# Designing a minibinder against an Amycolatopsis acyl carrier protein

The target was an acyl carrier protein from Amycolatopsis: MSDDKTEVQGLQGVHVVPTQTEVEDVILELLTQETGSDPETLREELLAEGAEMPYSSLVLVQFVVGLEKRYGVRVPDTMVAARALRSVSTFAELIVSLATGDTTA

The starting design was an 83-residue minibinder: SNKEKKAIAERLIRLMRLLIRQQANELLQQGDGSREEIKERIKKEARETIRKVLKAQGLEDDEEMFAEIAEDLDEFTDELLSN

Predicted complex (target, then binder):
């Protein structure tokens, strides 16, 4: 119904809101490129319940910048947002929330 | 443009300071290394990260911008981990 109109050039920004799974896949691909690790191994380890990234928080800055550009969002510079970056799942959840225009932070 | 470069630098500094604070807290909590060792590891990794971000922005040749950001982050890291 209204979904067909999201392609119209007059609509700015995100034309389709990404799902959490889609953003998780992008983050895992970026980590695969950065680490050279097997993507299926990373998925299994980093999407497990309670998993946190075993990587430096500083490495994540490059992914934050990349995801901000990809989805047209801006990650708040708060400690709450920074803690969200420590897990692939919560990182993706934050990006989806920002991309929907939902600012529940 | 100079306006775009300034915006990129300011954003990168704010993000890097935030994540330096988080990284420092994690390393101190792990007890992995002295404060000076943690400080030097953070500074090295920060410079590597700046290089990667600037390269992705097509700014890898702007050594003045790199130096400005790196100096800001070095000073921040020194202050954060002073004893």
């Amino acid at each position: 119904m209204s979904d067909d109109k999201t392609e119209v050039q007059g609509l700015q920004g995100v034309h389709v809101v990404p799902t959490q799974t889609e953003v998780e896949d992008v983050i895992l691909e970026l980590l695969t490129q950065e680490t050279g690790s097997d993507p299926e191994t990373l998925r299994e380890e980093l999407l497990a319940e309670g998993a946190e990234m075993p990587y430096s928080s500083l490495v994540l800055v490059q992914f934050v910048v990349g995801l901000e550009k990809r989805y047209g969002v801006r990650v708040p510079d708060t400690m709450v947002a920074a803690r969200a970056l420590r897990s692939v799942s919560t990182f993706a959840e934050l990006i989806v929330s920002l991309a929907t225009g939902d600012t529940t932070a | 443009s100079n306006k775009e470069k300034k915006a990129i630098a300011e954003r990168l500094i704010r993000l890097m300071r935030l994540l330096i604070r988080q990284q420092a807290n994690e390393l101190l909590q792990q007890g992995d290394g002295s404060r000076e060792e943690i400080k030097e590891r953070i500074k090295k990794e920060a410079r590597e990260t700046i290089r990667k971000v600037l390269k992705a922005q097509g700014l890898e040749d702007d050594e003045e911008m790199f130096a400005e950001i790196a100096e800001d982050l070095d000073e921040f890291t020194d202050e954060l981990l002073s004893n």

The site combined a helical stretch of the target from Ser57 to Lys69, a loop from Arg74 to Thr78, and helical residues from Met79 to Arg86. The binder's first helix lay across it, with Leu15, Leu18 and Leu19 against mostly nonpolar side chains and polar residues at either end, while its second helix touched the edge.

All structures and outcomes here were computed, and none was confirmed by experiment. Each candidate carried binder mutations made on the best design so far and was compared with it.

## The polar ends and nonpolar middle

R11Q/K52Q was predicted to be tolerated, with no real change, and was not kept. Binder Arg11 had formed a salt bridge with target Glu68 and a hydrogen bond to the Val75 backbone. Gln11 hydrogen-bonded to Glu68, and as the binder repositioned, its Arg14 took over both original interactions, which may explain the even result. Binder residue 52 traded a salt bridge with target Glu34 for contact with Leu58.

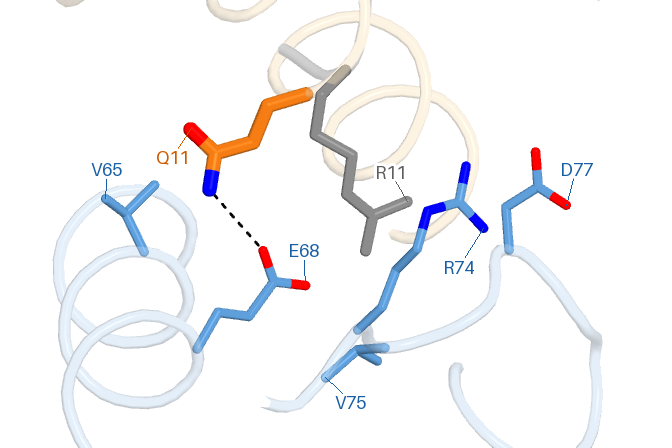
R11Q near target Glu68, Arg74 and Val75, with the old side chain gray, the new one orange and target residues blue. These views use one predicted model apiece and draw its polar contacts as dashes; the text counts only contacts that most of the models share.

E26S/E45F was predicted to be severely damaging. Binder Glu26 had paired with target Arg86 and hydrogen-bonded to Ser57, whereas the short Ser26 held no lasting contact. On the second helix, Phe45 rested against target Ser57 in place of a hydrogen bond to Ser56. The binder moved, plausibly because both polar anchors were gone.

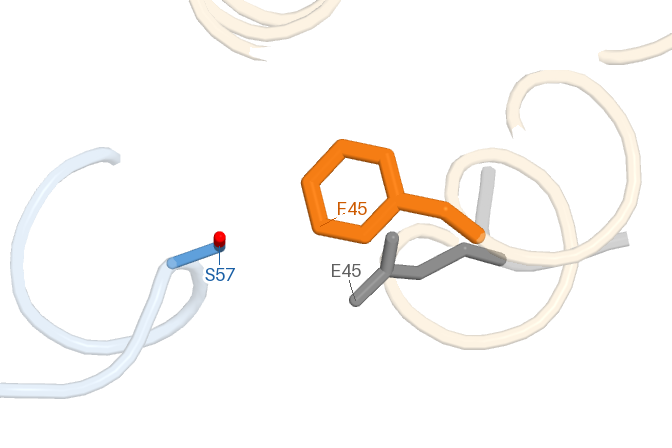
E45F beside target Ser57, with the old binder laid onto the new pose.

R11Y/L19M ranked far worse. Binder Tyr11 hydrogen-bonded to target Glu68 but could not supply a salt bridge. Met19 reached target Leu60 and Val64 while giving up Ala82, and in the altered pose binder Leu15 left Val64. The longer side chains may have disturbed the fit of the helix.

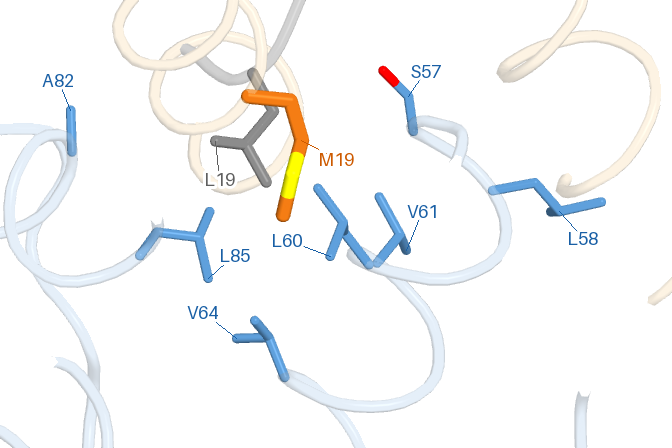
L19M among target Ser57, Leu60, Val61, Val64, Ala82 and Leu85.

L18V/Q22K/G33M was predicted to weaken binding. The smaller Val18 touched target Asp77 and Val80, losing leucine's reach to Thr78, Met79 and Ala82. Binder Gln22 had hydrogen-bonded to target Ser57 and the backbone of Ala82 and Arg83; Lys22 bonded to the Ala81 backbone and sat near the similarly charged Arg86. Met33, in a binder loop, stayed off the target.

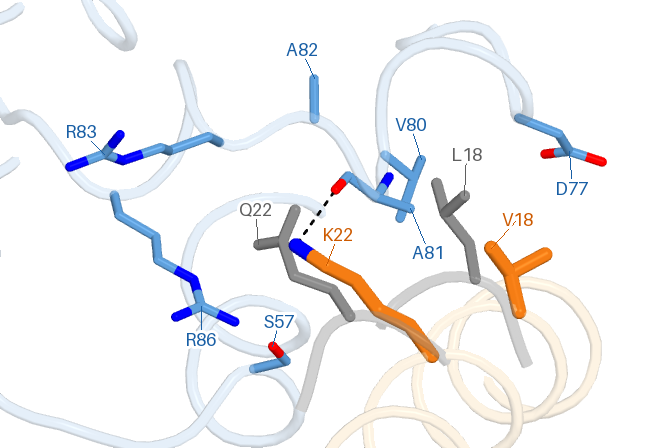
Q22K and L18V near target Asp77, Val80, Ala81, Ala82 and Arg86.

## The second helix and the rim

For E45D/A46N, the predicted effect was strongly negative. Aspartate is one carbon shorter than glutamate, and binder Asp45 lost the hydrogen bond to target Ser56. Asn46, like the alanine before it, only grazed target Leu58. Binder Gln22 also lost its backbone bonds to target Ala82 and Arg83, suggesting a disturbance that spread to the first helix.

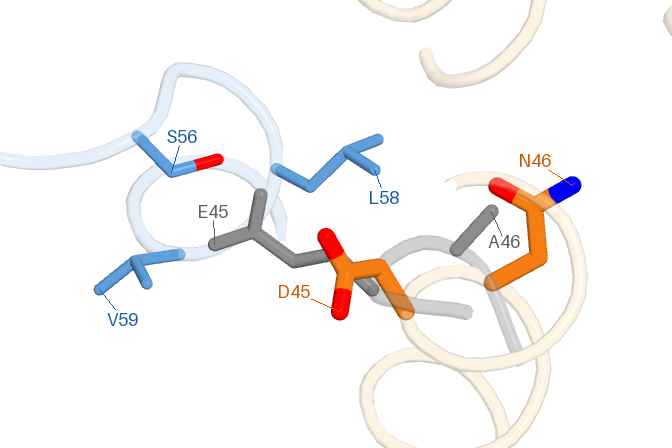
E45D and A46N near target Ser56, Leu58 and Val59.

R14K/E45D/K52R ranked worse, although every charge was conserved. Binder Arg52 kept the salt bridge to target Glu34, but Lys14 lost the one to Asp77 while remaining near the positive Arg74. Asp45 again missed the bond to target Ser56. Reach and geometry appeared to matter as well as charge.

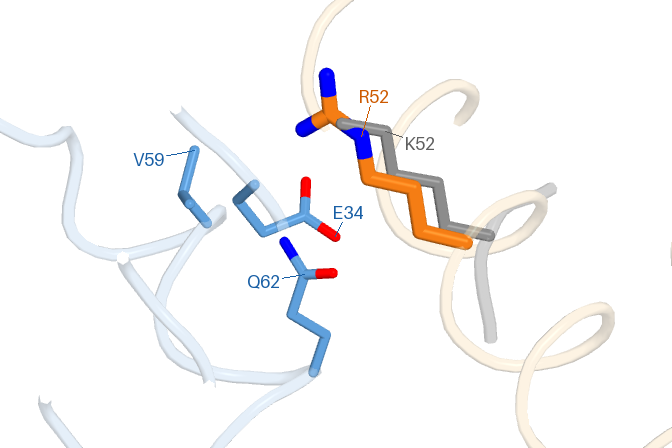
K52R near target Glu34, Val59 and Gln62.

R11K/M16S/V53L was predicted to be damaging. Binder Lys11 retained the salt bridge to target Glu68 but not arginine's bond to the Val75 backbone. Met16 had covered target Leu58 and Val61, which serine scarcely reached, and Leu53 exchanged target Val65 for Val61. Reduced nonpolar cover was one plausible cost.

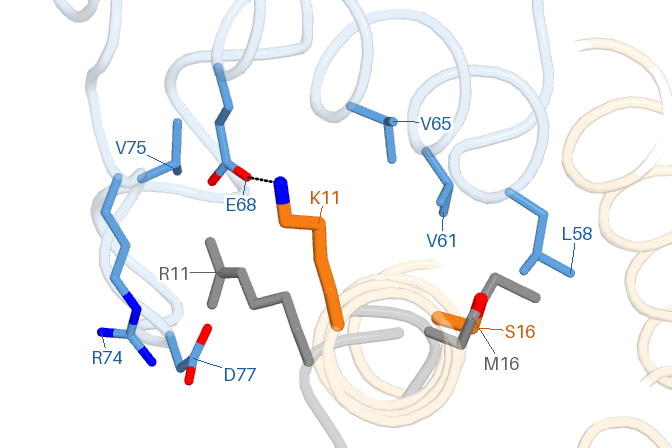
R11K and M16S near target Leu58, Val61, Glu68 and Val75.

Q23E/K52Q was predicted to weaken binding. Binder Glu23 still hydrogen-bonded to target Ser56, while its backbone partner changed from Ser57 to Leu58. Gln52 lay against target Gln62, without the Glu34 salt bridge. Since K52Q had appeared in a tolerated pair, the unpaired charge on Glu23 was a suspect, though an unproven one.

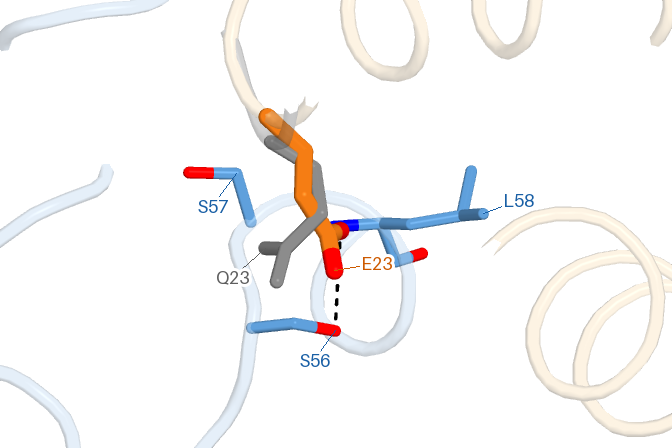
Q23E beside target Ser56, Ser57 and Leu58.

## The charged patches around Glu68 and Arg86

R11Q/R14E ranked far worse. The binder could not be placed reliably, so there were no new contacts to interpret. Its two arginines had paired with target Glu68 and Asp77, and Arg14 had stood in when Gln11 was tried earlier. Removing both and adding an acid probably made this end a poor match for those carboxylates.

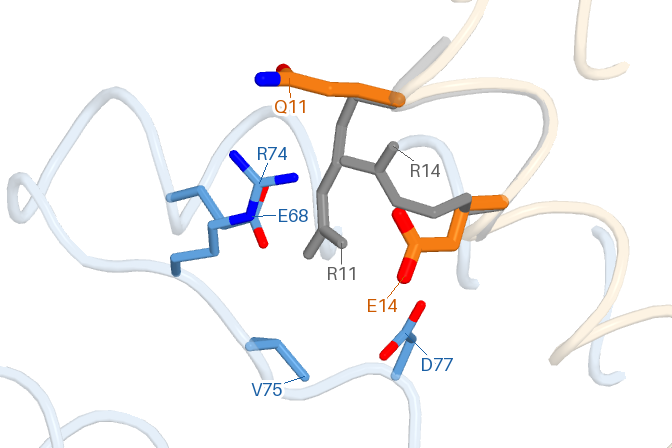
R11Q and R14E near target Glu68, Arg74, Val75 and Asp77, with the variant laid onto the earlier design's pose.

Q22K/N25D was predicted to strengthen binding and became the best design so far. Binder Asn25 had made no lasting contact, whereas Asp25 formed salt bridges with target Arg83 and Arg86 and touched Met79. Lys22 gave up glutamine's hydrogen bonds and lay along target Leu60, Leu85 and Arg86. The binder settled differently, bringing its Arg14 to target Glu68 and its Arg11 toward Lys69. An acid facing the arginines was an attractive explanation, but the two mutations could not be separated.

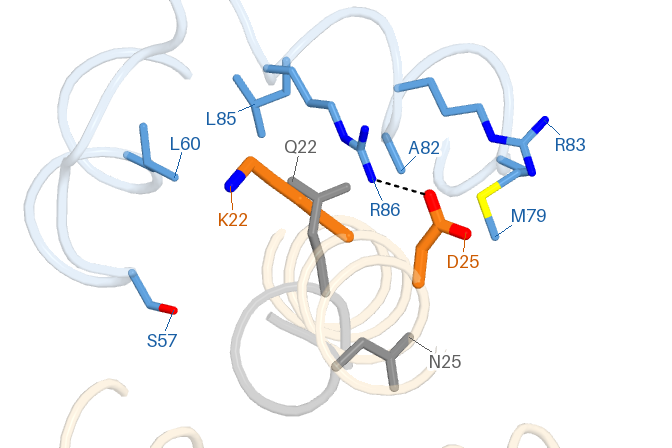
Q22K and N25D near target Leu60, Met79, Arg83, Leu85 and Arg86.

## The first helix across the central surface

L15K/L19I/D25S was predicted to be highly damaging. Binder Leu15 had lain against target Val64, Val65 and Glu68. Lys15 paired with Glu68 and Asp77, while binder Arg14 lost Glu68 as the pose changed. Ile19 no longer touched target Leu60, and Ser25 forfeited the bridges to Arg83 and Arg86. The new ion pairs apparently did not repay these losses.

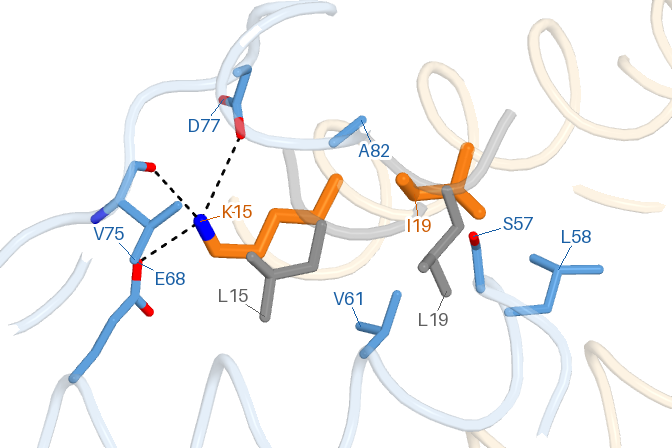
L15K and L19I near target Ser57, Val61, Glu68, Asp77 and Ala82.

The predicted effect of R11K/R14Y/L19M was also strongly negative. Binder Lys11 kept its bridge to target Glu68 but left Val65 and Lys69. Tyr14 preserved the bond to the target's Val75 backbone, yet had no charge for Glu68. Met19 added target Leu85 to leucine's contacts, but binder Leu15 drew away from Val65 and Glu68, hinting again at a poorer fit.

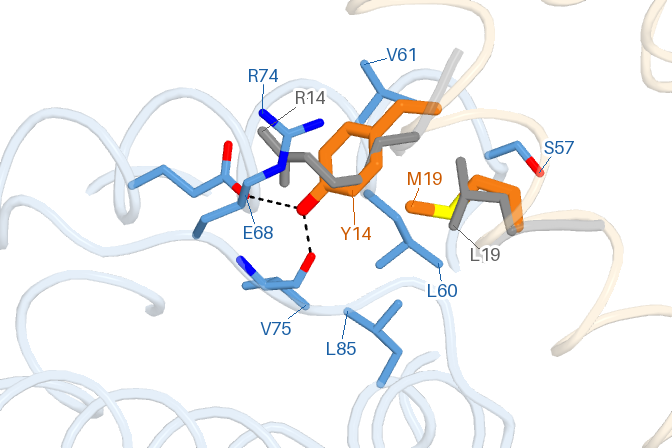
R14Y and L19M near target Leu60, Val61, Glu68, Arg74, Val75 and Leu85.

R21I/K43I/A56V was predicted to be advantageous, and all three mutations were carried forward. Binder Arg21 had hydrogen-bonded to the target's Asp77 backbone and touched Thr78 and Met79. Ile21 lost that bond but nestled against Asp77, Thr78, Met79 and Ala82, where a compact nonpolar side chain made chemical sense. Binder Ile43 stayed off the target and Val56 only brushed target Gln62, though either could have helped indirectly. Binder Glu45 lost the bond it had been making to target Ser57, so that contact seemed dispensable here.

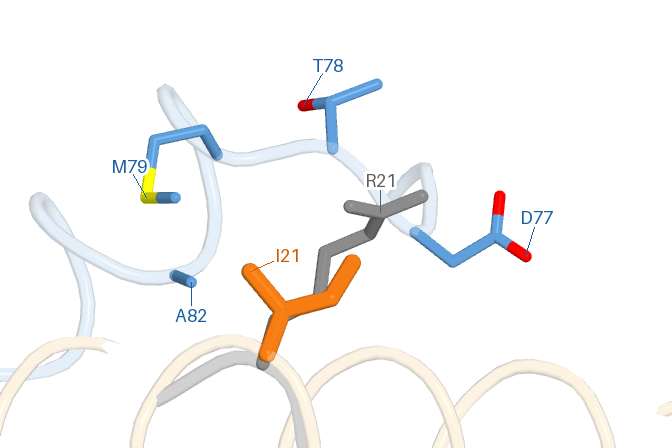
R21I against target Asp77, Thr78, Met79 and Ala82.

L15I/Q29E was predicted to be tolerated, leaving the best design so far unchanged. Binder Ile15 kept target Val64 and Val65 and exchanged Glu68 for Val61, preserving nonpolar cover. Glu29 turned glutamine's hydrogen bond with target Arg86 into a salt bridge. That arginine already paired with binder Asp25 and Glu26, so another acid may have had little to add.

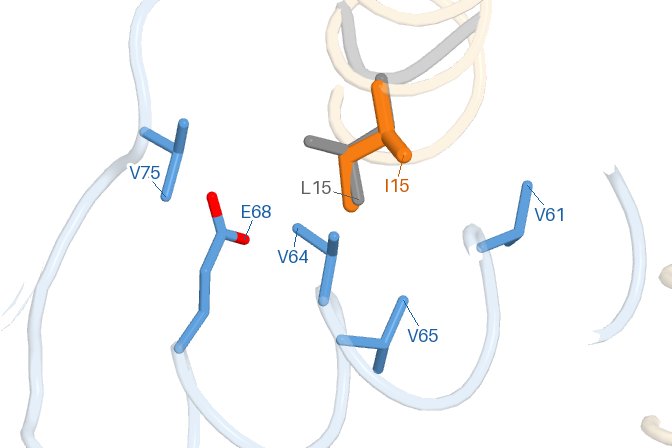
L15I near target Val61, Val64, Val65 and Glu68.

R11F/L12N/D25A ranked far worse. Binder Phe11 kept contact with target Val65 but lost the Glu68 salt bridge, and Asn12 gave up leucine's faint touch on Val61. Ala25 still met target Met79 but could not pair with Arg83 or Arg86, and binder Gln29 also let go of Arg86. Charge pairing thus suffered at both ends of the interface.

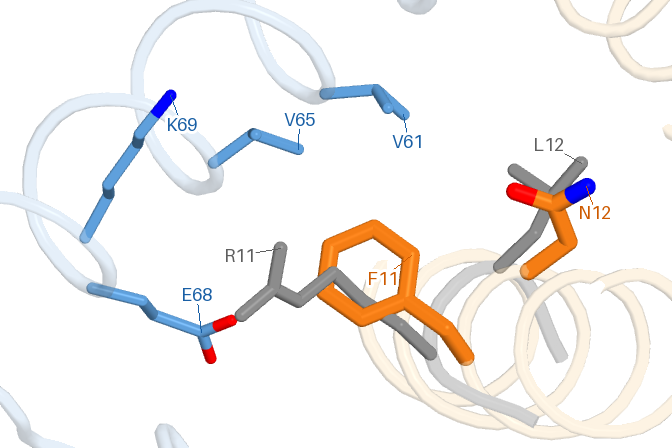
R11F and L12N near target Val61, Val65, Glu68 and Lys69.

L18F/Q29M was predicted to weaken binding sharply. Binder Phe18 kept leucine's partners and reached further, to target Val64, Val75 and Phe91. However, Met29 lost the hydrogen bond to target Arg86, and binder Lys22 and Asp25 lost that arginine too. The ring may have been too bulky for the helix to sit properly, although Met29 could share the blame.

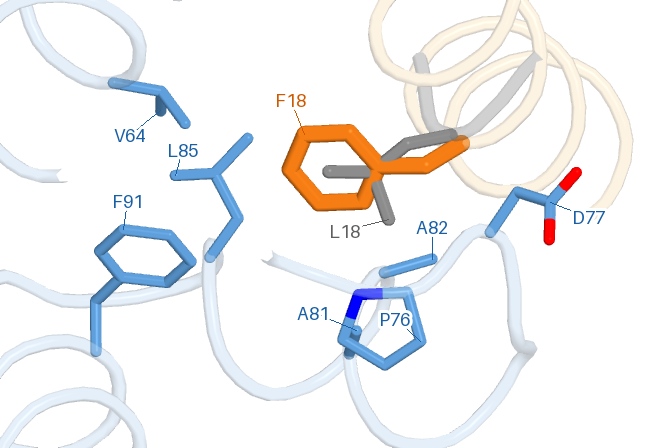
L18F among target Val64, Asp77, Ala81, Ala82, Leu85 and Phe91.

R14K/L15R/K22V was predicted to be severely damaging. Binder Lys14 hardly reached target Asp77, while Arg15 took up the Glu68 salt bridge and Val75 backbone bond that Arg14 had made, and also paired with Asp77. Val22 touched only target Met79, abandoning Leu60, Ala82, Leu85 and Arg86. As with Lys15, new salt bridges seemed insufficient to offset what was lost.

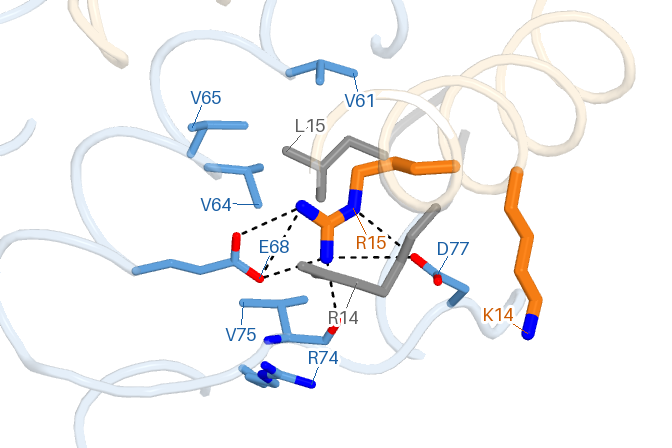
L15R and R14K near target Val64, Glu68, Arg74, Val75 and Asp77.

## What the target wants from a binder

The best design overall carried R21I/Q22K/N25D/K43I/A56V. It ranked far better than the start, and its interface was predicted with confidence.

Its sequence was: SNKEKKAIAERLIRLMRLLIIKQADELLQQGDGSREEIKERIIKEARETIRKVLKVQGLEDDEEMFAEIAEDLDEFTDELLSN

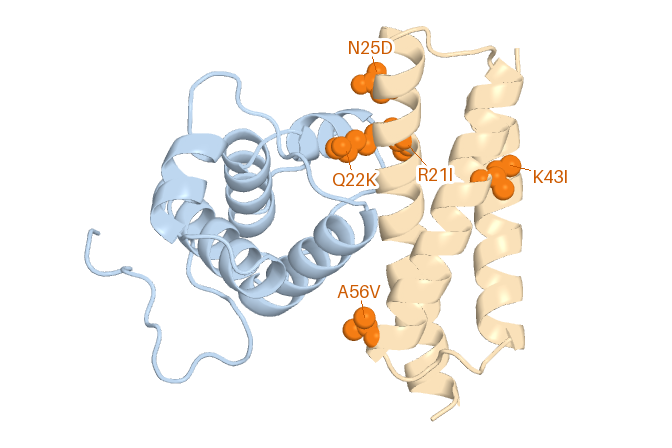
The whole final complex, with the target pale blue, the binder pale orange and side chains that differ from the start as orange spheres.

The predictions favored a first helix with a nonpolar middle and oppositely charged ends, although the mutations came in groups and each preference remains an inference. At the basic end, binder Arg11 and Arg14 paired with target Glu68, Arg14 also bonded to the Val75 backbone, and Arg17 paired with Asp77. Glutamine was tolerated at 11 in the starting design, but every candidate replacing Arg14 ranked worse.

In the middle, the predictions favored medium-sized aliphatic side chains: leucine or isoleucine at 15 against target Val64 and Val65, leucine at 18 by Ala81, Ala82 and Leu85, leucine at 19 by Leu60 and Val61, and isoleucine at 21 by Met79. The long Lys22 spanned target Leu60, Leu85 and Arg86, and was favored together with Asp25.

At the acidic end, binder Asp25 and Glu26 met the target's Arg83 and Arg86 patch, with glutamine or glutamate acceptable at 29. The second helix touched only the rim, through binder Thr49 and Lys52, though candidates replacing its Glu45 in the starting design fared poorly.

The predictions argued against removing the acids at 25 and 26, putting a positive charge at 15, changing the size of Leu18, or using methionine at 19. Extra contacts repeatedly failed to improve a design when existing charge pairs or nonpolar contacts were lost along the way.